A phenylalanine on a β-strand, flanked by helices bearing both aromatic and charged side chains, distinguished the site on the target, a bacterial addiction module toxin. A nanobody directed at this site was mutated stepwise, each variant being built on the best design so far, termed the template. All structures and effects on binding were computed rather than measured, and are best read as plausible estimates.

Target sequence: MYQVKFTSAFKKSYKRIKKRGLEMALLDEVIEKLRLGQTLEEKYRDHELKGNFVGFRECHIKPDWLLIYLIEDDILTLTLADTGSHADLFKM

Starting nanobody, numbered sequentially rather than by an antibody scheme: EVQLQASGGGLVQAGGSLRLSCAASGRSVSLRMMAWFRQAPGKEREFVTAISYDGDSTSYTDSVKGRFTISRDNAKNTVYLEMNSLKPEDTAVYYCATPKYVGDFDTTDESDFHYWGQGTQVTVSS

Structure prediction before any mutation:
């Protein structure tokens, strides 16, 4: 079980995603699974990020709805870093 | 799926103190911001105070600043309201509440709150 932190970027992106009318209960479900240390099912396509996001992970709430997070096991902390579409997060 | 239970109300003389508790149960309750609202007879329910999920950020309505302190114990999933220097104007039913989603982090607007506890009566006699 992890202590959860929300970054300023996550909070800002959350408001944007909610205004788009996405089903926010799906995000809540994934956050709870991560907080409890559960392994995400394959449909979430959870994987490690590279480059500027070394140490961070990405999973898919939906195919084009991403959650970027960091787990620091040594301090039992889950940081929710950002969320949004691939375009929102990576400017493609 | 979230249940809130407020308690600790009672009758107290002006200048006295009370501590209210809000016990939370259900999904992700340790991740949720929590707030206290109050409703005096014949008046609309008003925001009193709120605390962030981790306890690091608090807010208070002006009339209670310096007299009321909100805190939380996430090991017990309980939020507390310590009320000091109570005035007859503080007489009301006090409700704890939280928004629908974990990501609804910091709001004082009653319309954003989805889960409500049963109220607890605080009566301050002159």
């Amino acid at each position: 079980m992890y202590q959860v932190k929300f970054t300023s970027a996550f909070k800002k992106s959350y408001k944007r995603i909610k205004k788009r009318g996405l089903e926010m209960a799906l995000l809540d479900e994934v956050i709870e699974k991560l907080r409890l240390g559960q392994t995400l099912e394959e449909k979430y396509r959870d994987h490690e990020l590279k480059g500027n996001f070394v140490g961070f992970r990405e999973c898919h709430i939906k195919p084009d709805w991403l959650l970027i997070y960091l787990i620091e096991d040594d301090i039992l902390t889950l940081t929710l870093a950002d969320t949004g579409s691939h375009a929102d997060l990576f400017k493609m | 799926e979230v249940q809130l239970q407020a308690s600790g109300g009672g009758l107290v003389q002006a200048g006295g103190s009370l501590r209210l508790s809000c016990a939370a149960s259900g999904r992700s309750v340790s991740l949720r911001m929590m707030a206290w609202f109050r409703q005096a007879p014949g008046k609309e329910r008003e925001f009193v105070t709120a605390i962030s999920y981790d306890g690091d950020s608090t807010s208070y309505t002006d009339s209670v600043k310096g007299r009321f302190t909100i805190s939380r114990d996430n090991a017990k999933n309980t939020v507390y309201l310590e009320m000091n220097s109570l005035k007859p104007e503080d007489t009301a039913v006090y409700y704890c509440a939280t928004p629908k989603y974990v990501g609804d982090f910091d709001t004082t607007d009653e319309s954003d709150f989805h889960y409500w506890g049963q109220g607890t009566q605080v009566t301050v006699s002159s």

In the starting model, CDR3 residue F105 lay against target F6, F10, K11 and Y14, while V102 met target F6 and D28, and D104 paired with target K18. CDR2 reached the strand through Y53, and CDR1 contributed S28 and L31.

## Variant 1: D56Y

D56Y left predicted affinity essentially unchanged. Neither aspartate nor tyrosine made steady contact with the target from this CDR2 position, and the starting design remained the template.

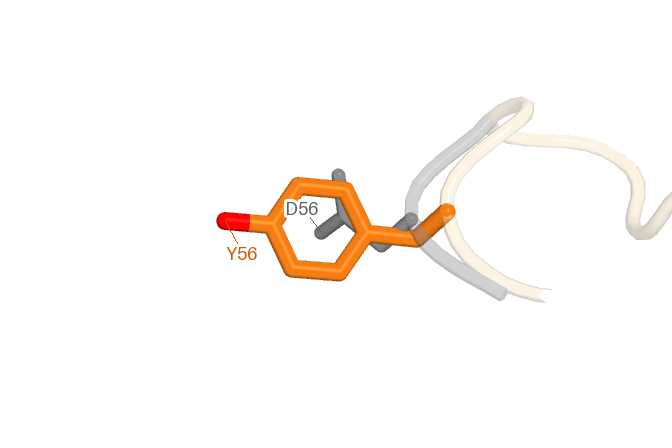
D56Y, with the old side chain gray and the new one orange; target residues, blue in close-ups, are too distant to appear. Throughout, dashed lines are the polar contacts of just the one model drawn; the text counts only contacts that most of the models share.

## Variant 2: L31I/G103W/D106W

With L31I/G103W/D106W, predicted affinity was far lower. Binder L31 had rested on target V4 and R35, while in CDR3, G103 grazed target Y14 and D28, and D106 grazed K15. The variant could not be placed reliably. The tryptophans may have lacked room, but no single mutation could be blamed.

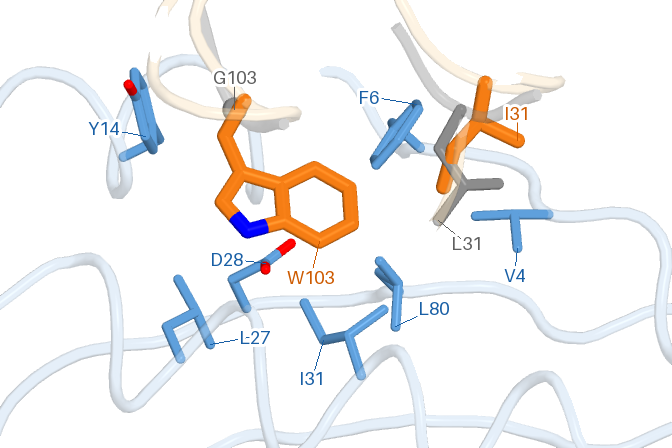
G103W and L31I among target residues including V4, F6, Y14, D28 and I31.

## Variant 3: L31Y

L31Y lowered predicted affinity. The tyrosine kept leucine's contacts, reached target F6 and hydrogen-bonded to target E32 and R35. However, binder S28 lost its bond to E32, and Y53 lost both its bond and its packing with target V4. The larger ring apparently gained contacts at its neighbours' expense.

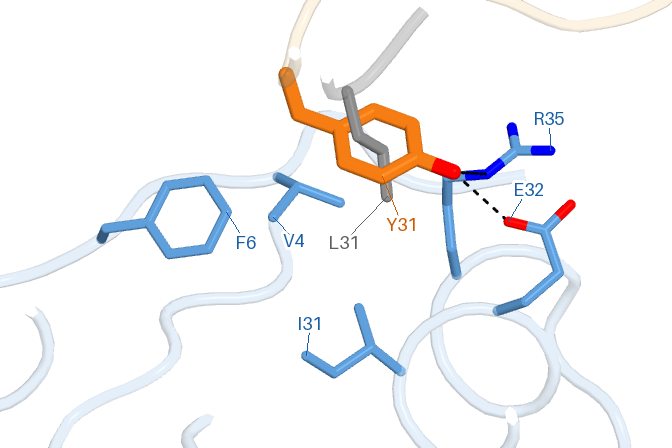
L31Y beside target V4, F6, I31, E32 and R35.

## Variant 4: S30Y

Predicted affinity was lower with S30Y. This CDR1 serine had only brushed target R35, whereas tyrosine packed against it and formed a hydrogen bond. Meanwhile binder V102 left target F6, a hydrophobic loss that may have outweighed the gain.

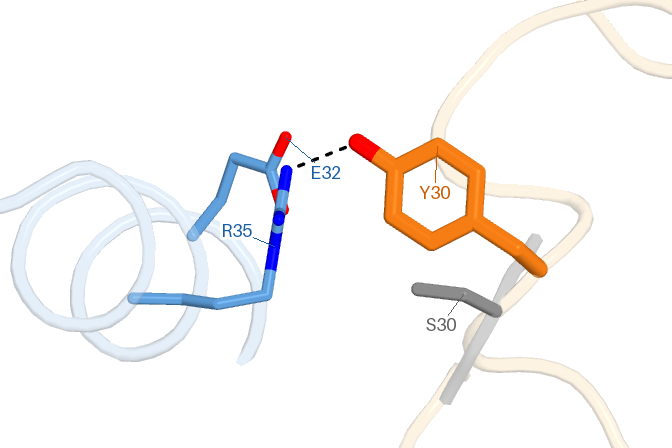
S30Y with target E32 and R35.

## Variant 5: L31Y/Y53F/G103F

L31Y/Y53F/G103F gave a much lower predicted affinity, and no dependable binding geometry. Y53F removed the hydroxyl available to bond with the backbone of target V4, while the other mutations added bulk near target V4, Y14 and D28. Crowding was plausible, though the effects could not be separated.

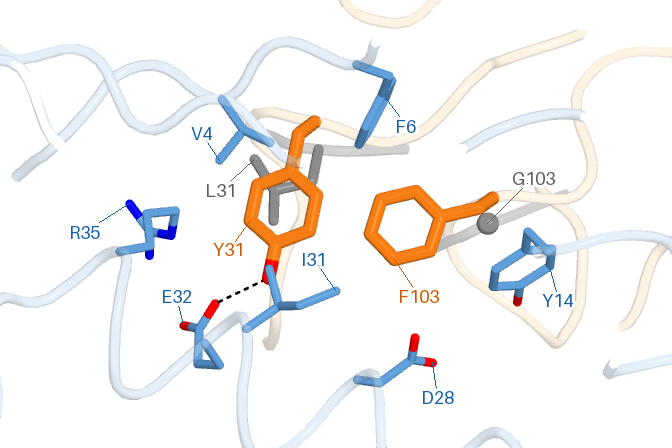
L31Y and G103F with target residues including V4, F6, Y14, D28 and R35.

## Variant 6: S28P

S28P resulted in lower predicted affinity. The binder's serine had hydrogen-bonded to target E32, whereas proline merely skimmed E32 and R35. Proline cannot donate a hydrogen bond and restricts the backbone, and either property could have mattered in CDR1.

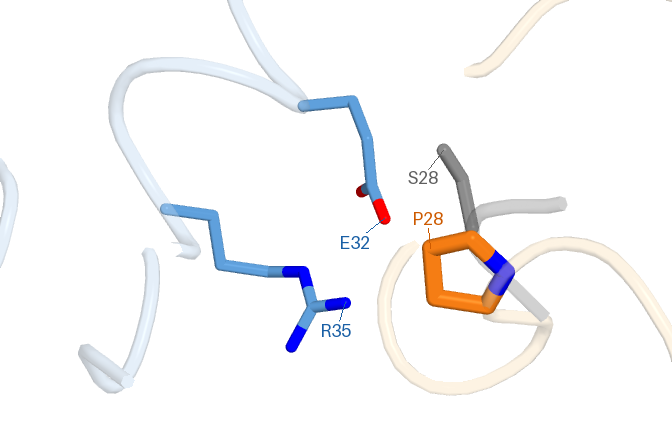
S28P near target E32 and R35.

## Variant 7: R27K

R27K made little difference to predicted affinity and was not retained. This CDR1 arginine had lain at the fringe of the acidic target residues D28, E29 and E32. Lysine preserved the charge without any steady contact, and there was probably little to lose.

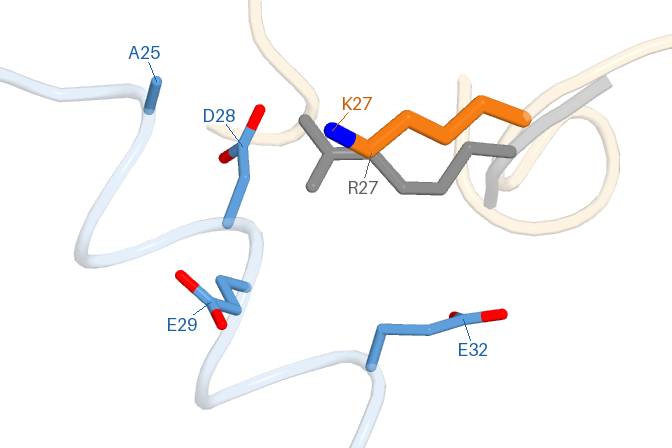
R27K with target A25, D28, E29 and E32.

## Variant 8: Y101H

Predicted affinity held level with Y101H, so the template stood. In CDR3, tyrosine had covered target K18, M24, A25 and D28. Histidine gave up K18 but hydrogen-bonded to D28, while binder Y53 stopped packing against target V4. Gains and losses seemed to balance.

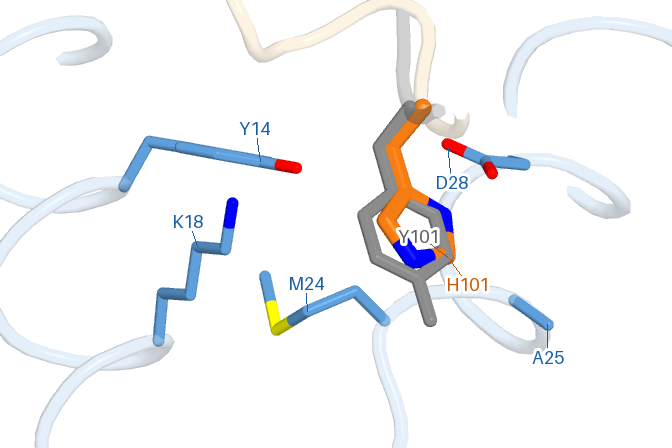
Y101H with target Y14, K18, M24, A25 and D28.

## Variant 9: S28T/M34F/F105W

S28T/M34F/F105W had higher predicted affinity and became the template. Binder W105 met the same target residues as phenylalanine had (F6, F10, K11 and Y14), and its broader ring may have covered this largely aromatic patch more fully. Binder T28 packed against target E32 in place of serine's hydrogen bond, while position 34 stayed off the interface.

Elsewhere, binder S30 and the G103 backbone gained hydrogen bonds to target R35 and Y14, respectively. Binder L31 reached target E32, and Y101 withdrew from target D28. This variant alone could not apportion the credit.

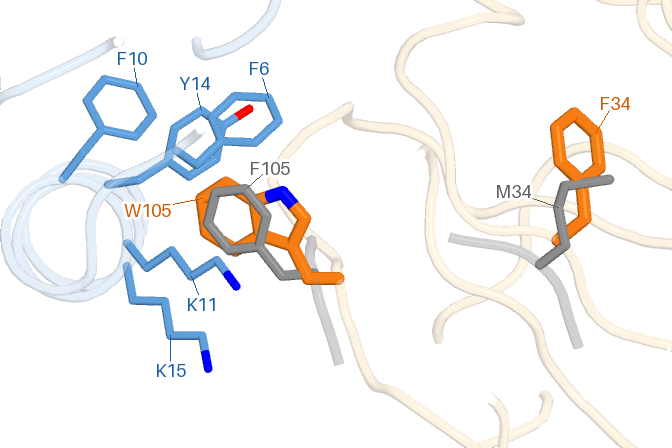
F105W and M34F, with target F6, F10, K11, Y14 and K15.

## Variant 10: K100R

K100R raised predicted affinity and was carried forward. Neither side chain engaged the target steadily from this CDR3 position, and binder S30 lost its bond to target R35, so the contacts did not explain the gain.

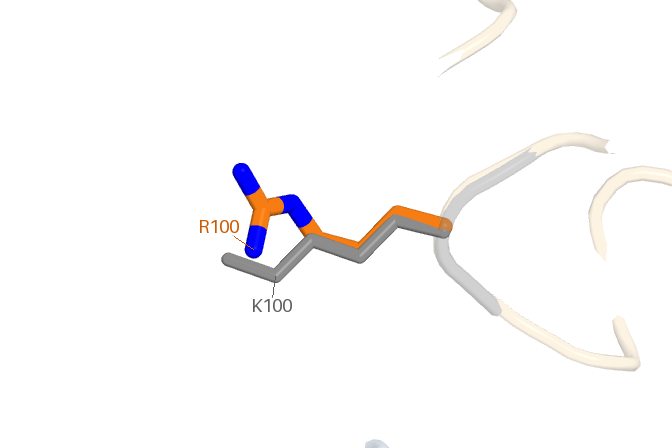
K100R, with no target residue near enough to be drawn.

## Variant 11: Y53F/Y101T/V102I

After Y53F/Y101T/V102I, predicted affinity was about the same, and the template was kept. Binder F53 still packed against target V4 and F6 but lost the bond to the V4 backbone. T101 exchanged target K18 for Y14, and I102 added Y14 to valine's contacts. Binder S30 regained its bond to target R35 as G103 lost its own to Y14. Extra packing may have offset the lost bonds.

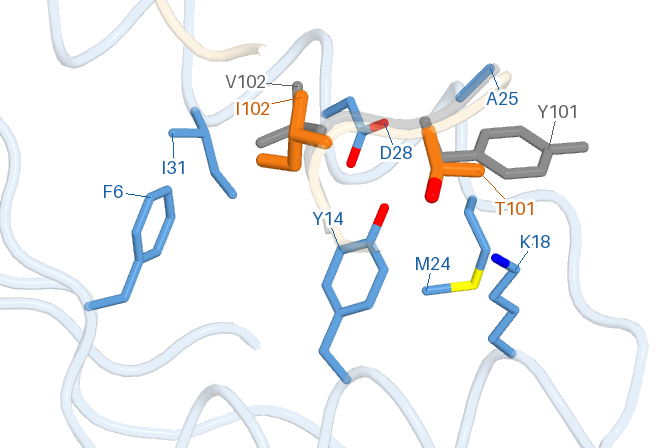
V102I and Y101T among target residues including F6, Y14, K18, M24 and D28.

## Variant 12: M33P/W105F/T107S

Predicted affinity was far lower for M33P/W105F/T107S. Phenylalanine kept target F6 and K11 but relinquished F10 and Y14, while binder L31 and V102 lost target E32 and F6, respectively. The smaller ring was a likely contributor. Binder positions 33 and 107 had no steady contacts, although proline could have distorted CDR1.

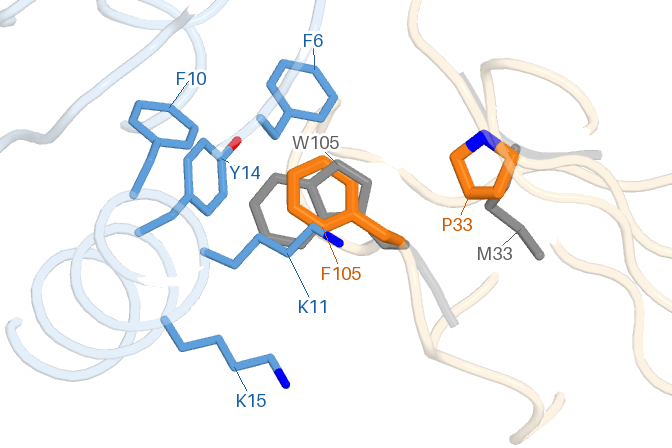
W105F and M33P, with target F6, F10, K11, Y14 and K15.

## Variant 13: Y53Q/D54S/Y101L

Y53Q/D54S/Y101L sharply lowered predicted affinity and left the binder's placement uncertain. It removed the rings that had rested on target V4 and F6 (Y53) and on target K18 and M24 (Y101), whereas binder D54 had made no steady contact. Polar glutamine may have suited the hydrophobic strand poorly, but it was not tested alone.

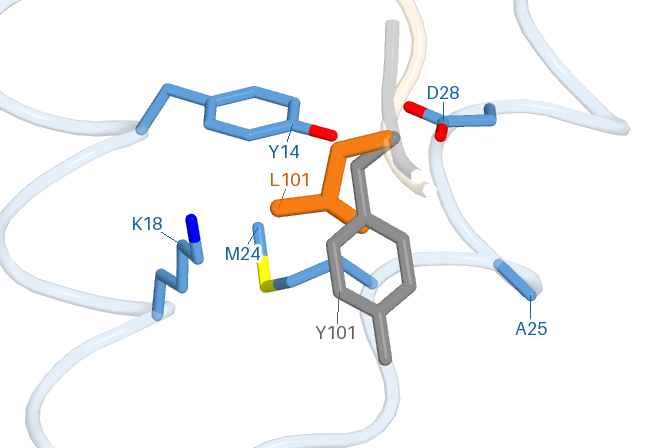
Y101L, laid onto the earlier design's pose, with target Y14, K18, M24, A25 and D28.

## Variant 14: T28S

The reversion T28S gave lower predicted affinity. Threonine had packed against target D28 and E32, which serine scarcely reached. This isolated one mutation from variant 9 and suggested that threonine's methyl group provided useful packing.

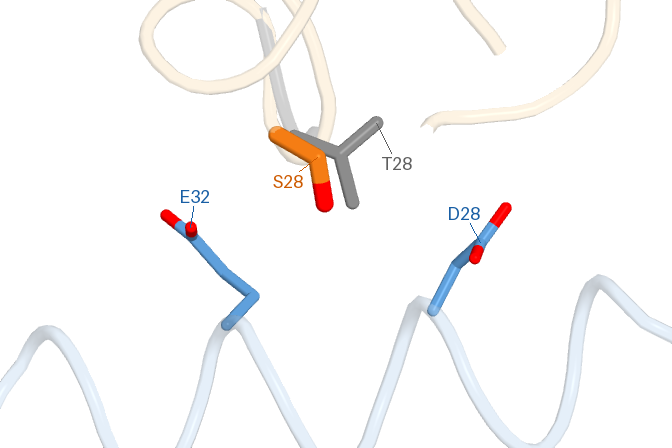
T28S beside target D28 and E32.

## Variant 15: Y101N/D104E/F113Y

With Y101N/D104E/F113Y, predicted affinity was higher, and all three mutations entered the template. Binder N101 made only glancing contacts where tyrosine had packed against target K18 and M24. E104 preserved the salt bridge to K18, position 113 remained off the interface, and binder T28 gained target E29. Glutamate's longer reach may have eased the ion pairing, but the contacts gave no clear explanation.

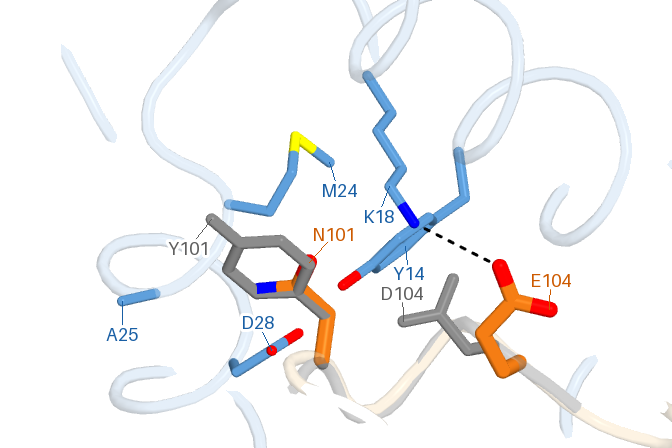
Y101N and D104E with target Y14, K18, M24, A25 and D28.

## Variant 16: V102P

V102P made predicted affinity far lower, and no trustworthy complex emerged. Valine had packed against target F6 and D28 while its backbone hydrogen-bonded to D28. Proline lacks the amide hydrogen presumably needed for that bond and may also have bent CDR3.

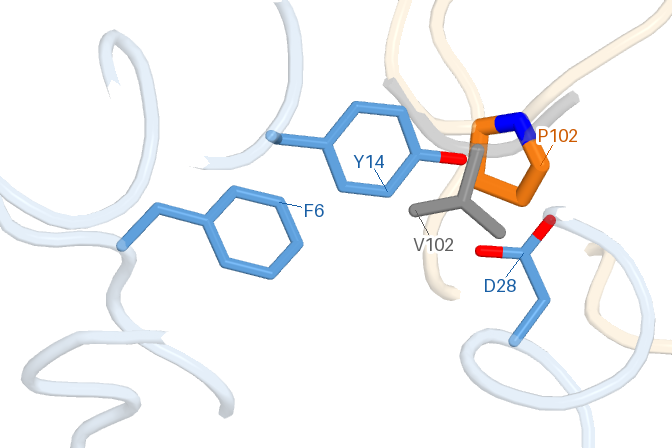
V102P with target F6, Y14 and D28.

## Variant 17: V102A

Predicted affinity was much lower with V102A. Alanine retained the backbone bond to target D28 but lost the packing against F6 and D28, implying that the bond alone was insufficient. The changes spread: binder W105 lost target F10, L31 traded target R35 for D28, and S30 bonded to target E32.

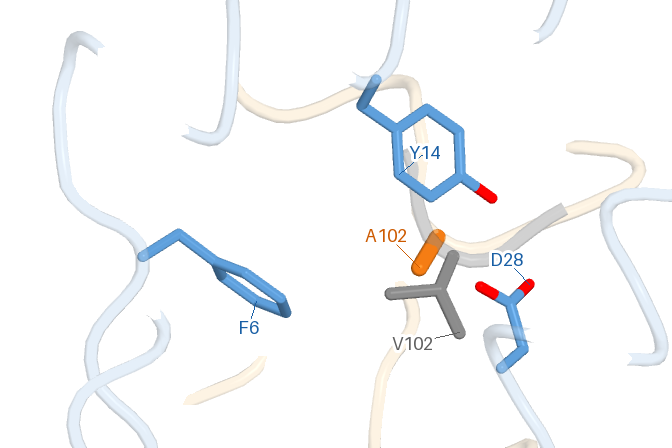
V102A with target F6, Y14 and D28.

## Variant 18: M33L/N101Y/W105F

M33L/N101Y/W105F greatly lowered predicted affinity. Binder F105 lacked tryptophan's contact with target K15, T28 lost target E29, and position 33 remained uninvolved. Yet binder Y101 packed against target M24 and A25, Y53 bonded to the target F6 backbone, and E104 added packing with K18. These mixed changes did not account for so large a decline.

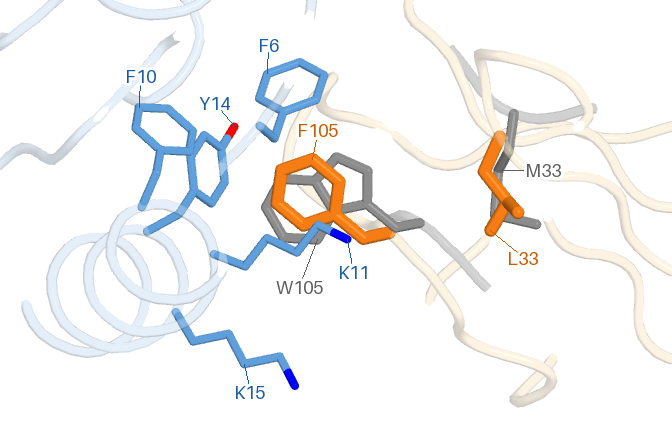
W105F and M33L, with target F6, F10, K11, Y14 and K15.

## Variant 19: T28S/N101Y/W105F

For T28S/N101Y/W105F, predicted affinity was far lower. Binder F105 retained only target K11, R27 lost a salt bridge to target E29, and L31 lost target I31. Binder S28 swapped packing for a bond to target E32, and Y101 lay against target M24, A25 and D28. New salt bridges, from binder D106 and D112 to target K15 and K18, apparently could not replace the lost contacts.

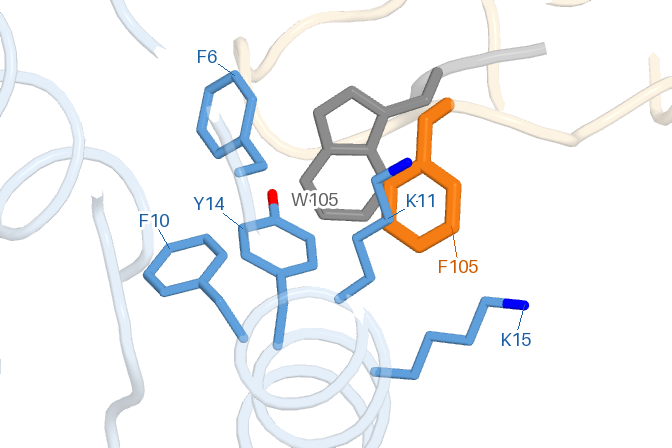
W105F with target F6, F10, K11, Y14 and K15.

## The final design and the target's preferences

Variant 15 was the best design overall. It carried S28T/M34F/K100R/Y101N/D104E/F105W/F113Y, with a confidently modelled interface and far higher predicted affinity than the start.

Final sequence: EVQLQASGGGLVQAGGSLRLSCAASGRTVSLRMFAWFRQAPGKEREFVTAISYDGDSTSYTDSVKGRFTISRDNAKNTVYLEMNSLKPEDTAVYYCATPRNVGEWDTTDESDYHYWGQGTQVTVSS

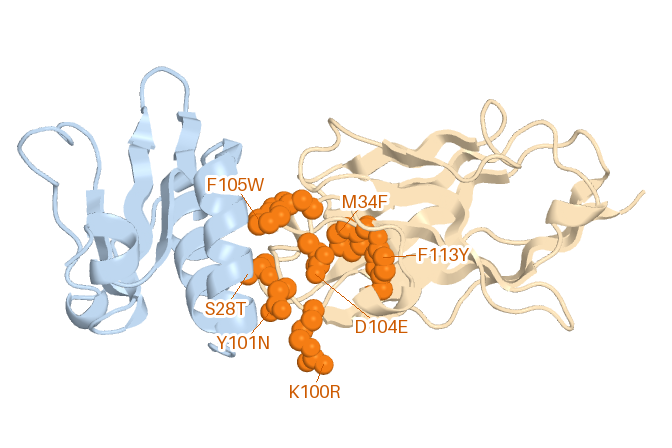
The final complex, with the target pale blue, the binder pale orange and side chains that differ from the start as orange spheres.

The predictions favoured hydrophobic packing around target F6, supplied by binder positions 53, 102 and 105. Tryptophan appeared preferable at 105, where it spanned target F6, F10, K11, Y14 and K15, although it was never varied alone. Position 102 called for a branched aliphatic side chain and a backbone able to bond to target D28, and position 53 seemed to suit an aromatic ring. Valine and tyrosine filled these roles, with isoleucine and phenylalanine tolerated in combination.

Around this core, the models favoured threonine at binder position 28, against the acidic helix, and leucine at 31. The best design also paired binder R27 with target E29, an acidic residue at 104 with target K18, and the G103 backbone with target Y14. Position 101 did not require a ring, and arginine at 100 helped for reasons the contacts did not reveal.

The predictions disfavoured proline at binder positions 28 and 102, alanine at 102, tyrosine at 30 or 31 and, on the evidence of combined mutations only, bulky rings at 103. Contacts added at the rim tended not to raise predicted affinity when packing on the target's strand and aromatic patch was lost in exchange.